The target was the flagellar export chaperone FliS from Clostridium.

Target sequence: MYNANAHNIYKNNSINCASREQLLLMLVDGAVKFAKRGKLGIEENNIKMAHESLVRVQDIFSELMATLDRNAGEWTNDLFELYRFINETAAQANLKKDITKANELIDLVSGIRDMWYEAYAISKKQAL

Starting nanobody, numbered sequentially along the chain: QVQLQESGGGLVQAGGSLRLSCAASGTISNFLLMGWYRQAPGKEREFVATIIRGVITRYADSVKGRFTISRDNAKNTVYLQMNSLKPEDTAVYYCAVTIPNARSLSRGIDYWGQGTQVTVSS

This is the structural model for those sequences.
Amino acid sequence: MYNANAHNIYKNNSINCASREQLLLMLVDGAVKFAKRGKLGIEENNIKMAHESLVRVQDIFSELMATLDRNAGEWTNDLFELYRFINETAAQANLKKDITKANELIDLVSGIRDMWYEAYAISKKQAL
Amino acid sequence: QVQLQESGGGLVQAGGSLRLSCAASGTISNFLLMGWYRQAPGKEREFVATIIRGVITRYADSVKGRFTISRDNAKNTVYLQMNSLKPEDTAVYYCAVTIPNARSLSRGIDYWGQGTQVTVSS
């Protein structure tokens, strides 16, 4: 079993020394890496690697949905539905070991990462 | 950074149709949340529709089945096709681009257009 603190880092980001933005960026970076690793597992017929990697993507997006403040504005409802769609896409890629679904997943997850990096860059400029 | 220009509003008879356009300029990711809101006289601004990358759409209950949102990524333009218009649809329609706030999953950064008037006569 991996270090429990590493596994729960998202839940612990409320302690006052962690940047929630940096933790979010780490999660979406990880989601891209695991989505690509999941596709590689499918391509190489490495079922264990494909399964473990795609489950990590699902876990990341389940956590993002669970921690999203749905009351912050209408856009959070849109983001929740997008996260749900991504989670379902990862599950289908994994269930069927489907390269086409894995490619769609990578595109979607990469888009989420790029969106959050852009939002972070804008937020950083406005804080000045 | 983001500039939004609405067009396509006007006066139309009940039962008619209009197509609103919103062109976005500036440096914007194709993954940004784009949508339409409206404000009738004496009322608060309300949600109408949103679209993400042409895949995920959401509509207010009052417009479902009558309005269709779409996006042309090449032109960075979002459309609102409004059919079977009712006098209750009379409002100023605003285009919005929302960028979620990276510091918190609880707030986004909103960019608004200047609005376009839609008037539906009985």

All structures and changes in binding were predicted by computer rather than measured in the laboratory.

Trial 1 made the substitution R103S in the binder's CDR3, and predicted binding was essentially unchanged. Serine kept the backbone hydrogen bond to target E21 and replaced arginine's salt bridge with another hydrogen bond, suggesting that the charge was dispensable. The starting nanobody remained the template.

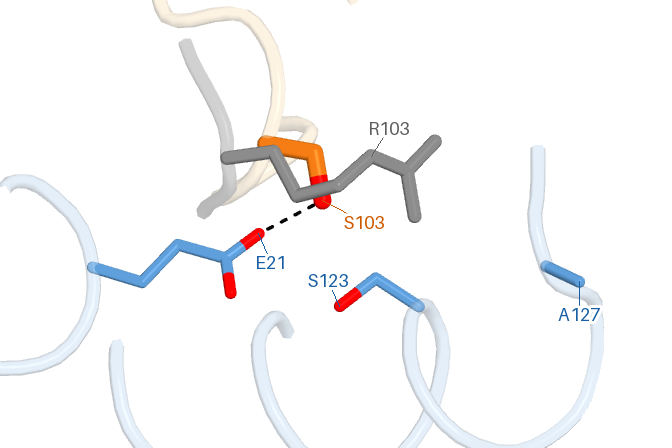
R103S beside target E21, S123 and A127, with the old side chain gray, the new one orange and target residues blue. Here and below, any dashes link polar atoms that lie close in one sampled model; the text follows the consensus of the predictions, so the two can differ.

Trial 2, F31T/R58G, weakened predicted binding. In the template, F31 in CDR1 had no consistent partner, whereas R58 in CDR2 lay against target E74 and N77 and formed salt bridges with E74 and D78. The variant could not be placed reliably. Losing those bridges was the likelier cause, although the substitutions were not tested separately.

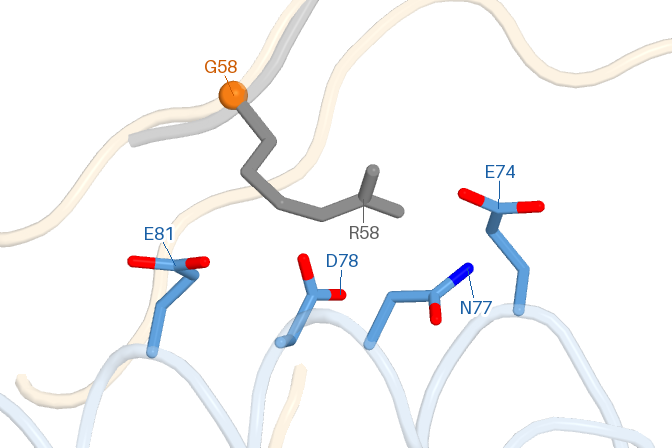
R58G, overlaid on the template's pose, near target E74, N77, D78 and E81.

Predicted binding was also weaker with I99D in trial 3. This CDR3 isoleucine had rested against target A119 and I122. The variant's placement was uncertain, but a carboxylate would probably be costly to bury against such a nonpolar patch.

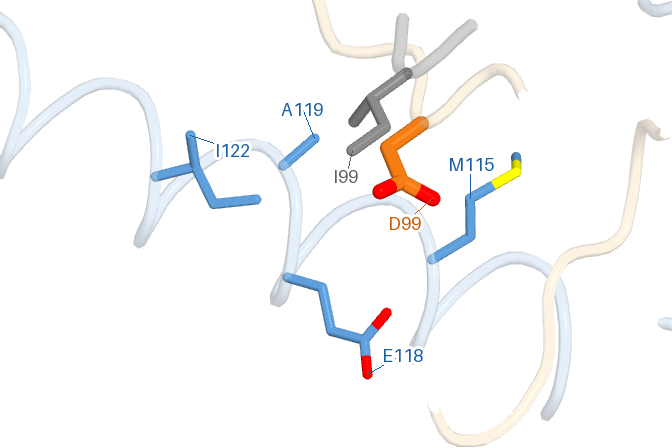
I99D near target M115, E118, A119 and I122.

In trial 4, R58M gave weaker predicted binding and no dependable model of the complex. Methionine offered a long, flexible chain but no charge to pair with target E74 and D78, suggesting that bulk alone could not replace arginine.

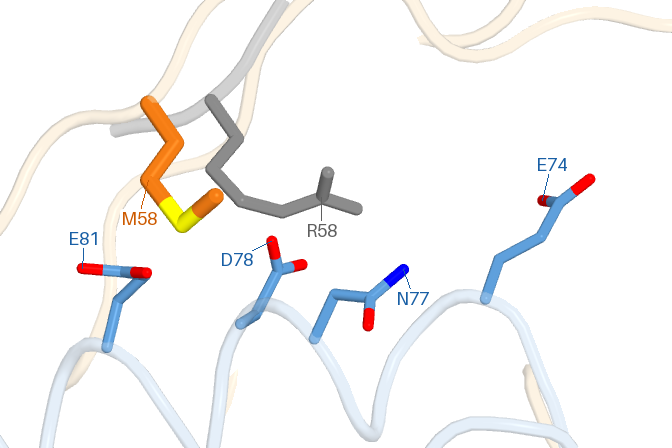
R58M near target E74, N77, D78 and E81.

Trial 5 combined I28T/P100E/R107N, and predicted binding weakened. Binder P100 had nestled among target W75, M115 and W116, while binder I28 only grazed target E118, and binder R107 only grazed target A72 and W75. Putting a charge into proline's hydrophobic site was a plausible cause, but three substitutions and an unreliable model left this unresolved.

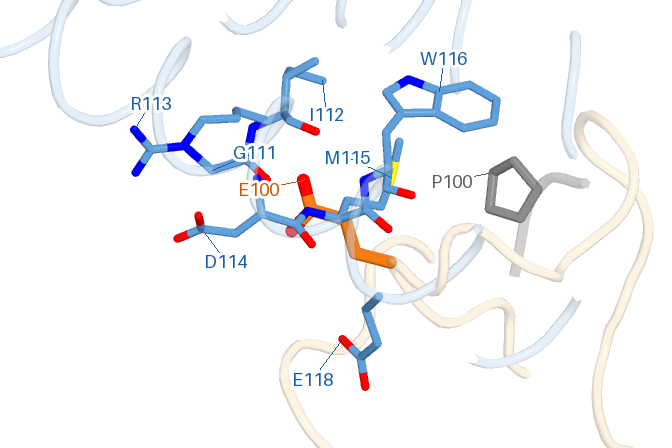
P100E, overlaid on the template's pose, near target D114, M115, W116 and E118.

With F31W/R58K in trial 6, predicted binding stayed about level. Neither aromatic residue at binder position 31 found a lasting partner. Lysine kept the salt bridge to target D78 but lost arginine's contacts with E74 and N77, while binder R103 gained contact with target S123. A positive charge reaching the target's D78 may therefore have been sufficient. The template was retained.

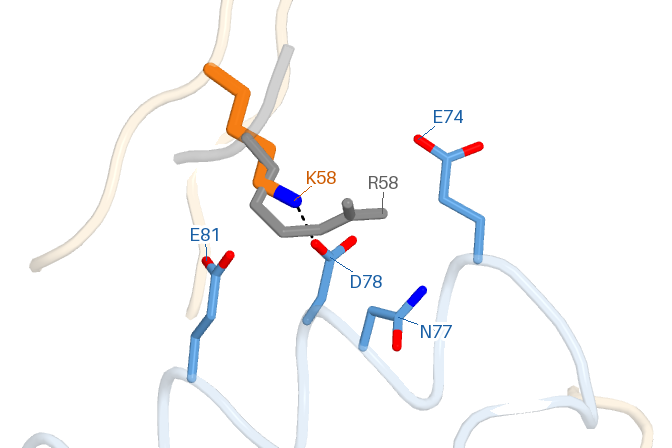
R58K near target E74, N77, D78 and E81.

Trial 7, F31Y/L105T/Y111L, made little difference to predicted binding and was not adopted. The new tyrosine met target L82, G111, I112 and M115, and binder L33 reached target D78. However, binder position 105 traded its contact with target W116 for a faint one with A72, and binder position 111 lost its light touch on target I122. Gains and losses may have cancelled.

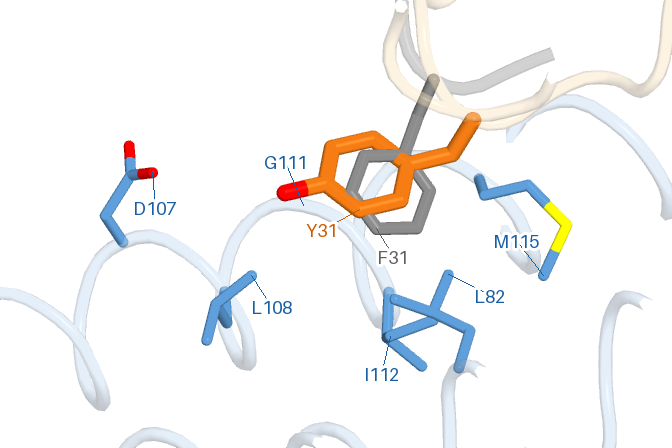
F31Y near target L82, G111, I112 and M115.

Predicted binding became weaker with R58L in trial 8, and the binder's placement was uncertain. Like methionine, leucine could not form salt bridges with target E74 and D78, which supported the inference that this position needed a positive charge.

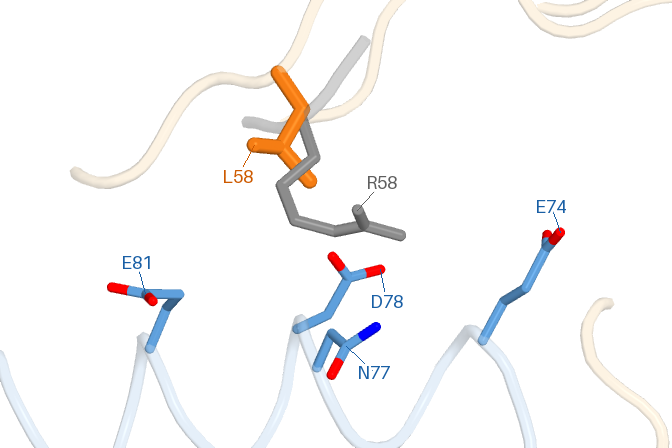
R58L near target E74, N77, D78 and E81.

Trial 9 introduced S29T/R58S/P100L, which also weakened predicted binding. Binder S29 had only brushed target E118, but the other substitutions removed arginine's charge and altered the residue seated against target W75, M115 and W116. Either could have been responsible, and no trustworthy complex emerged to distinguish them.

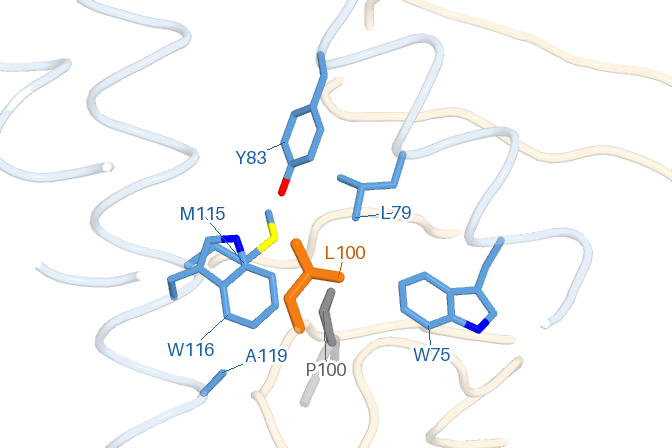
P100L near target W75, M115, W116 and A119.

In trial 10, A102E left predicted binding much the same. Alanine had fitted against target E21, W116, A119 and Y120, whereas glutamate retained only E21, bringing like charges together. The binder shifted, so that its F31 met target L108 and its L105 met target W75, perhaps in compensation. The substitution was not kept.

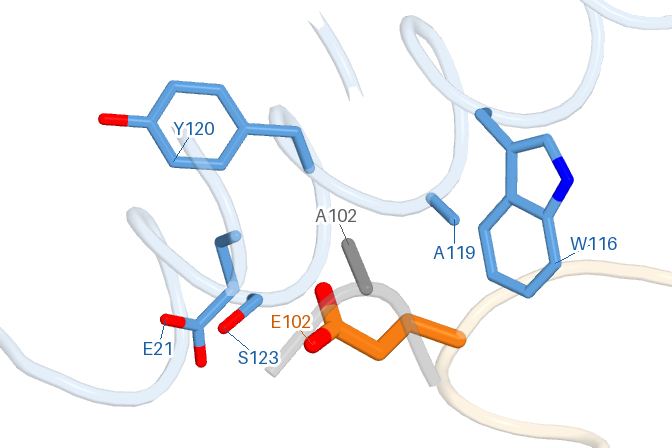
A102E near target E21, W116, A119 and Y120.

For I99V/P100L/L105I in trial 11, predicted binding was weaker, with no reliable placement. The original residues had together covered target W75, M115, W116, A119 and I122. Every replacement was nonpolar, so shape probably mattered. All variants lacking binder P100 had fared worse, although none changed it alone.

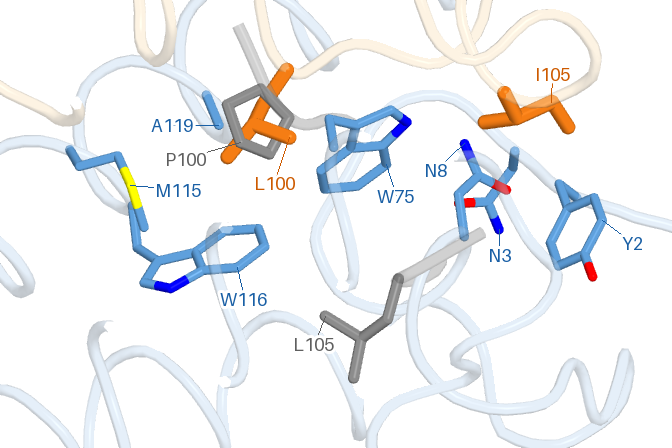
P100L/L105I near target Y2, W75, M115, W116 and A119.

Trial 12 tested I56L/G108A, and predicted binding was much stronger. In CDR2, leucine kept isoleucine's contacts with target L82 and F85. In CDR3, alanine settled against target W75, which glycine had scarcely reached. Binder N30 also gained a backbone hydrogen bond to target E118, and binder R103 met target S123. The added methyl group may have filled a gap, but leucine's shape could also have contributed. This variant became the template.

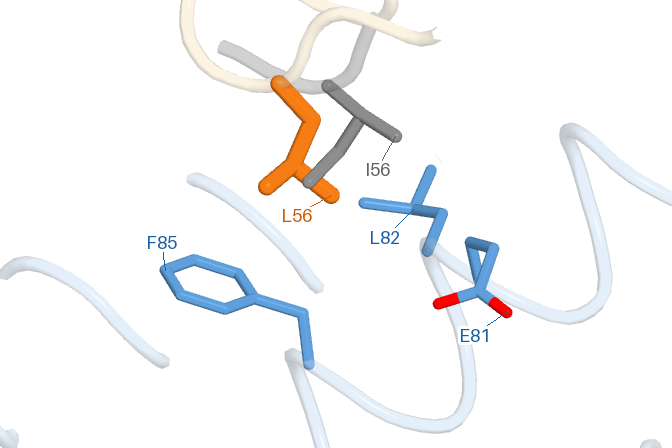
I56L near target E81, L82 and F85.

In trial 13, L33A/I99V/R103L made predicted binding much stronger again. Binder position 33 moved its contact from target W75 to D78, and valine kept target A119 but not I122. At binder position 103, leucine retained target E21 and S123 while exchanging A127 for Y120 and K124, whose ring and aliphatic stem could suit a nonpolar neighbor. Elsewhere, binder L32 gained target D78 and L79, binder N30 added a hydrogen bond to target E118, and binder R53 lost its salt bridge to target D107. The smaller side chains may have allowed a closer fit, although none could be credited individually. All three entered the template.

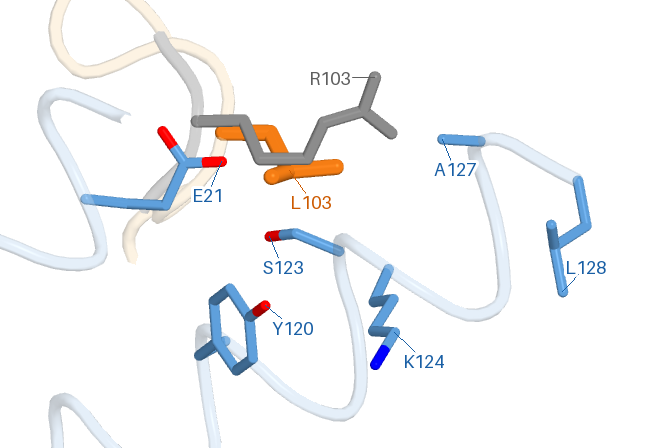
R103L near target E21, Y120, S123, K124 and A127.

Trial 14, I52N/V99I/L103A, gave weaker predicted binding than this new template. Asparagine only skimmed target D78 and L82, where isoleucine had sat firmly, and alanine kept target E21 but lost Y120, S123 and K124. Restoring binder I99 recovered target I122, and CDR1 both gained and lost contacts. Reduced nonpolar contact at binder positions 52 and 103 was a reasonable explanation.

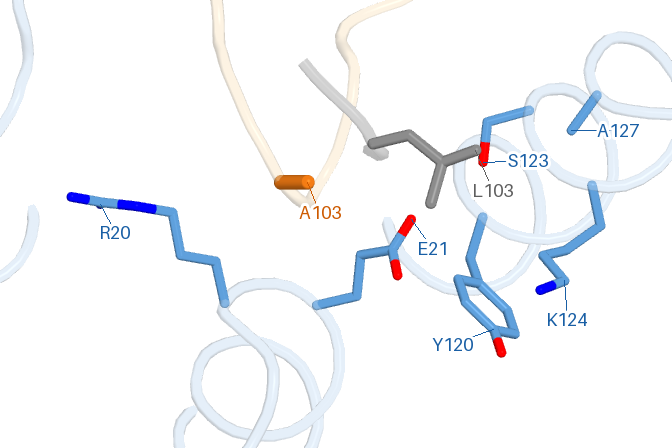
L103A near target E21, Y120, S123 and K124.

With I52Y/L105Y in trial 15, predicted binding was weaker. Binder Y52 formed a hydrogen bond to target D78 but gave up L82, while binder Y105 kept target W116 and added R20 and L68. The added contacts did not explain the decline. Loosening the hold on target L82 may have mattered, as that also occurred with asparagine at binder position 52.

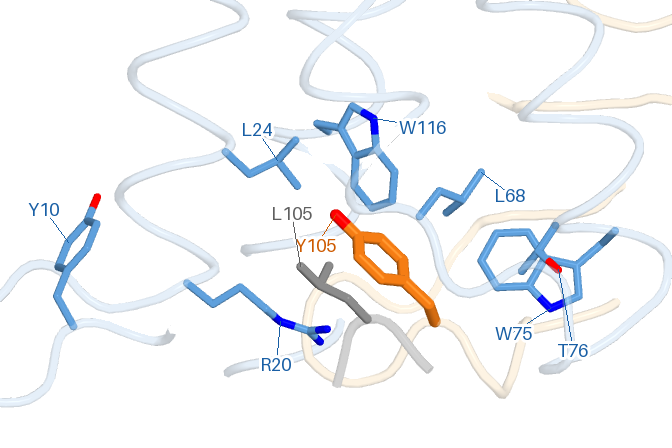
L105Y near target R20, L68, W75 and W116.

Trial 16 introduced S104D, and predicted binding was stronger. Neither serine nor aspartate made a persistent contact with the target. Elsewhere, binder R53 gained a hydrogen bond to the backbone of target G111 and contact with M115, while binder N30 replaced binder I28 against target E118. The effect may have been indirect, perhaps through the conformation of CDR3. The substitution was kept.

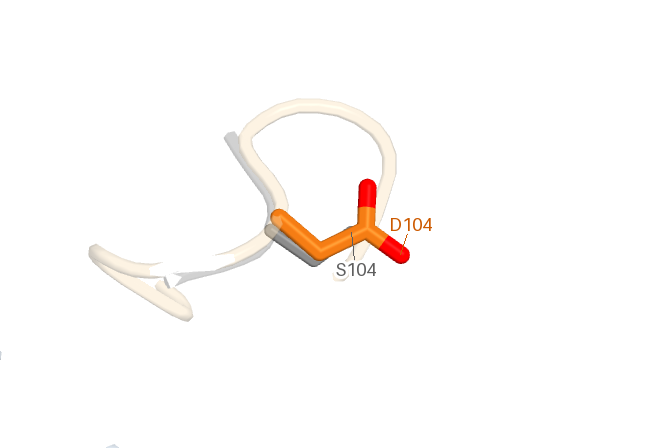
S104D, with no target residue close enough to be drawn.

The best design carried L33A/I56L/I99V/R103L/S104D/G108A. Its interface was modelled with confidence, and its predicted binding was much stronger than that of the starting nanobody.

Final sequence: QVQLQESGGGLVQAGGSLRLSCAASGTISNFLAMGWYRQAPGKEREFVATIIRGVLTRYADSVKGRFTISRDNAKNTVYLQMNSLKPEDTAVYYCAVTVPNALDLSRAIDYWGQGTQVTVSS

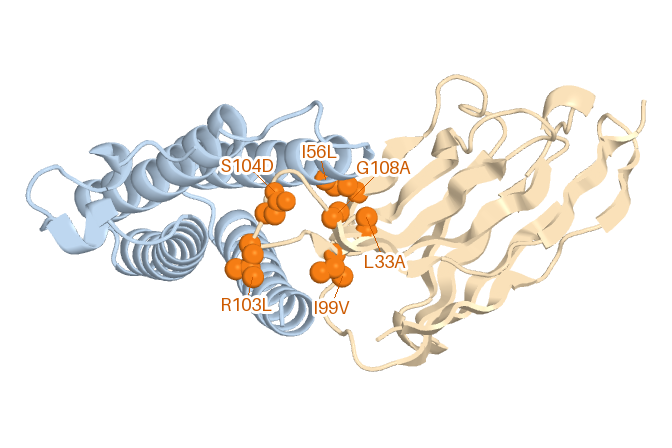
The final complex, with the target pale blue, the binder pale orange and side chains that differ from the start as orange spheres.

Overall, the predictions favored a binder that covered the helices of FliS with compact nonpolar side chains and met their acidic patch with a positive charge. Binder R58 supplied that charge to target E74 and D78, and lysine appeared tolerable. Nearby, the aliphatic binder residues I52 and L56 covered target L82, with L56 also reaching target F85. In CDR3, P100 and A108 lay against target W75, V99 and A102 against target A119, L103 against target Y120, and L105 against target W116. The favored design also had a small residue at binder position 33, hydrogen bonds from CDR1 to target E118, and aspartate at binder position 104, the only beneficial substitution tested alone.

The predictions argued against an uncharged residue at binder position 58 and against aspartate at 99. With less certainty, because these substitutions came in combinations, they also argued against replacing the binder's P100, trimming its L103 to alanine, or exchanging its I52 for asparagine or tyrosine.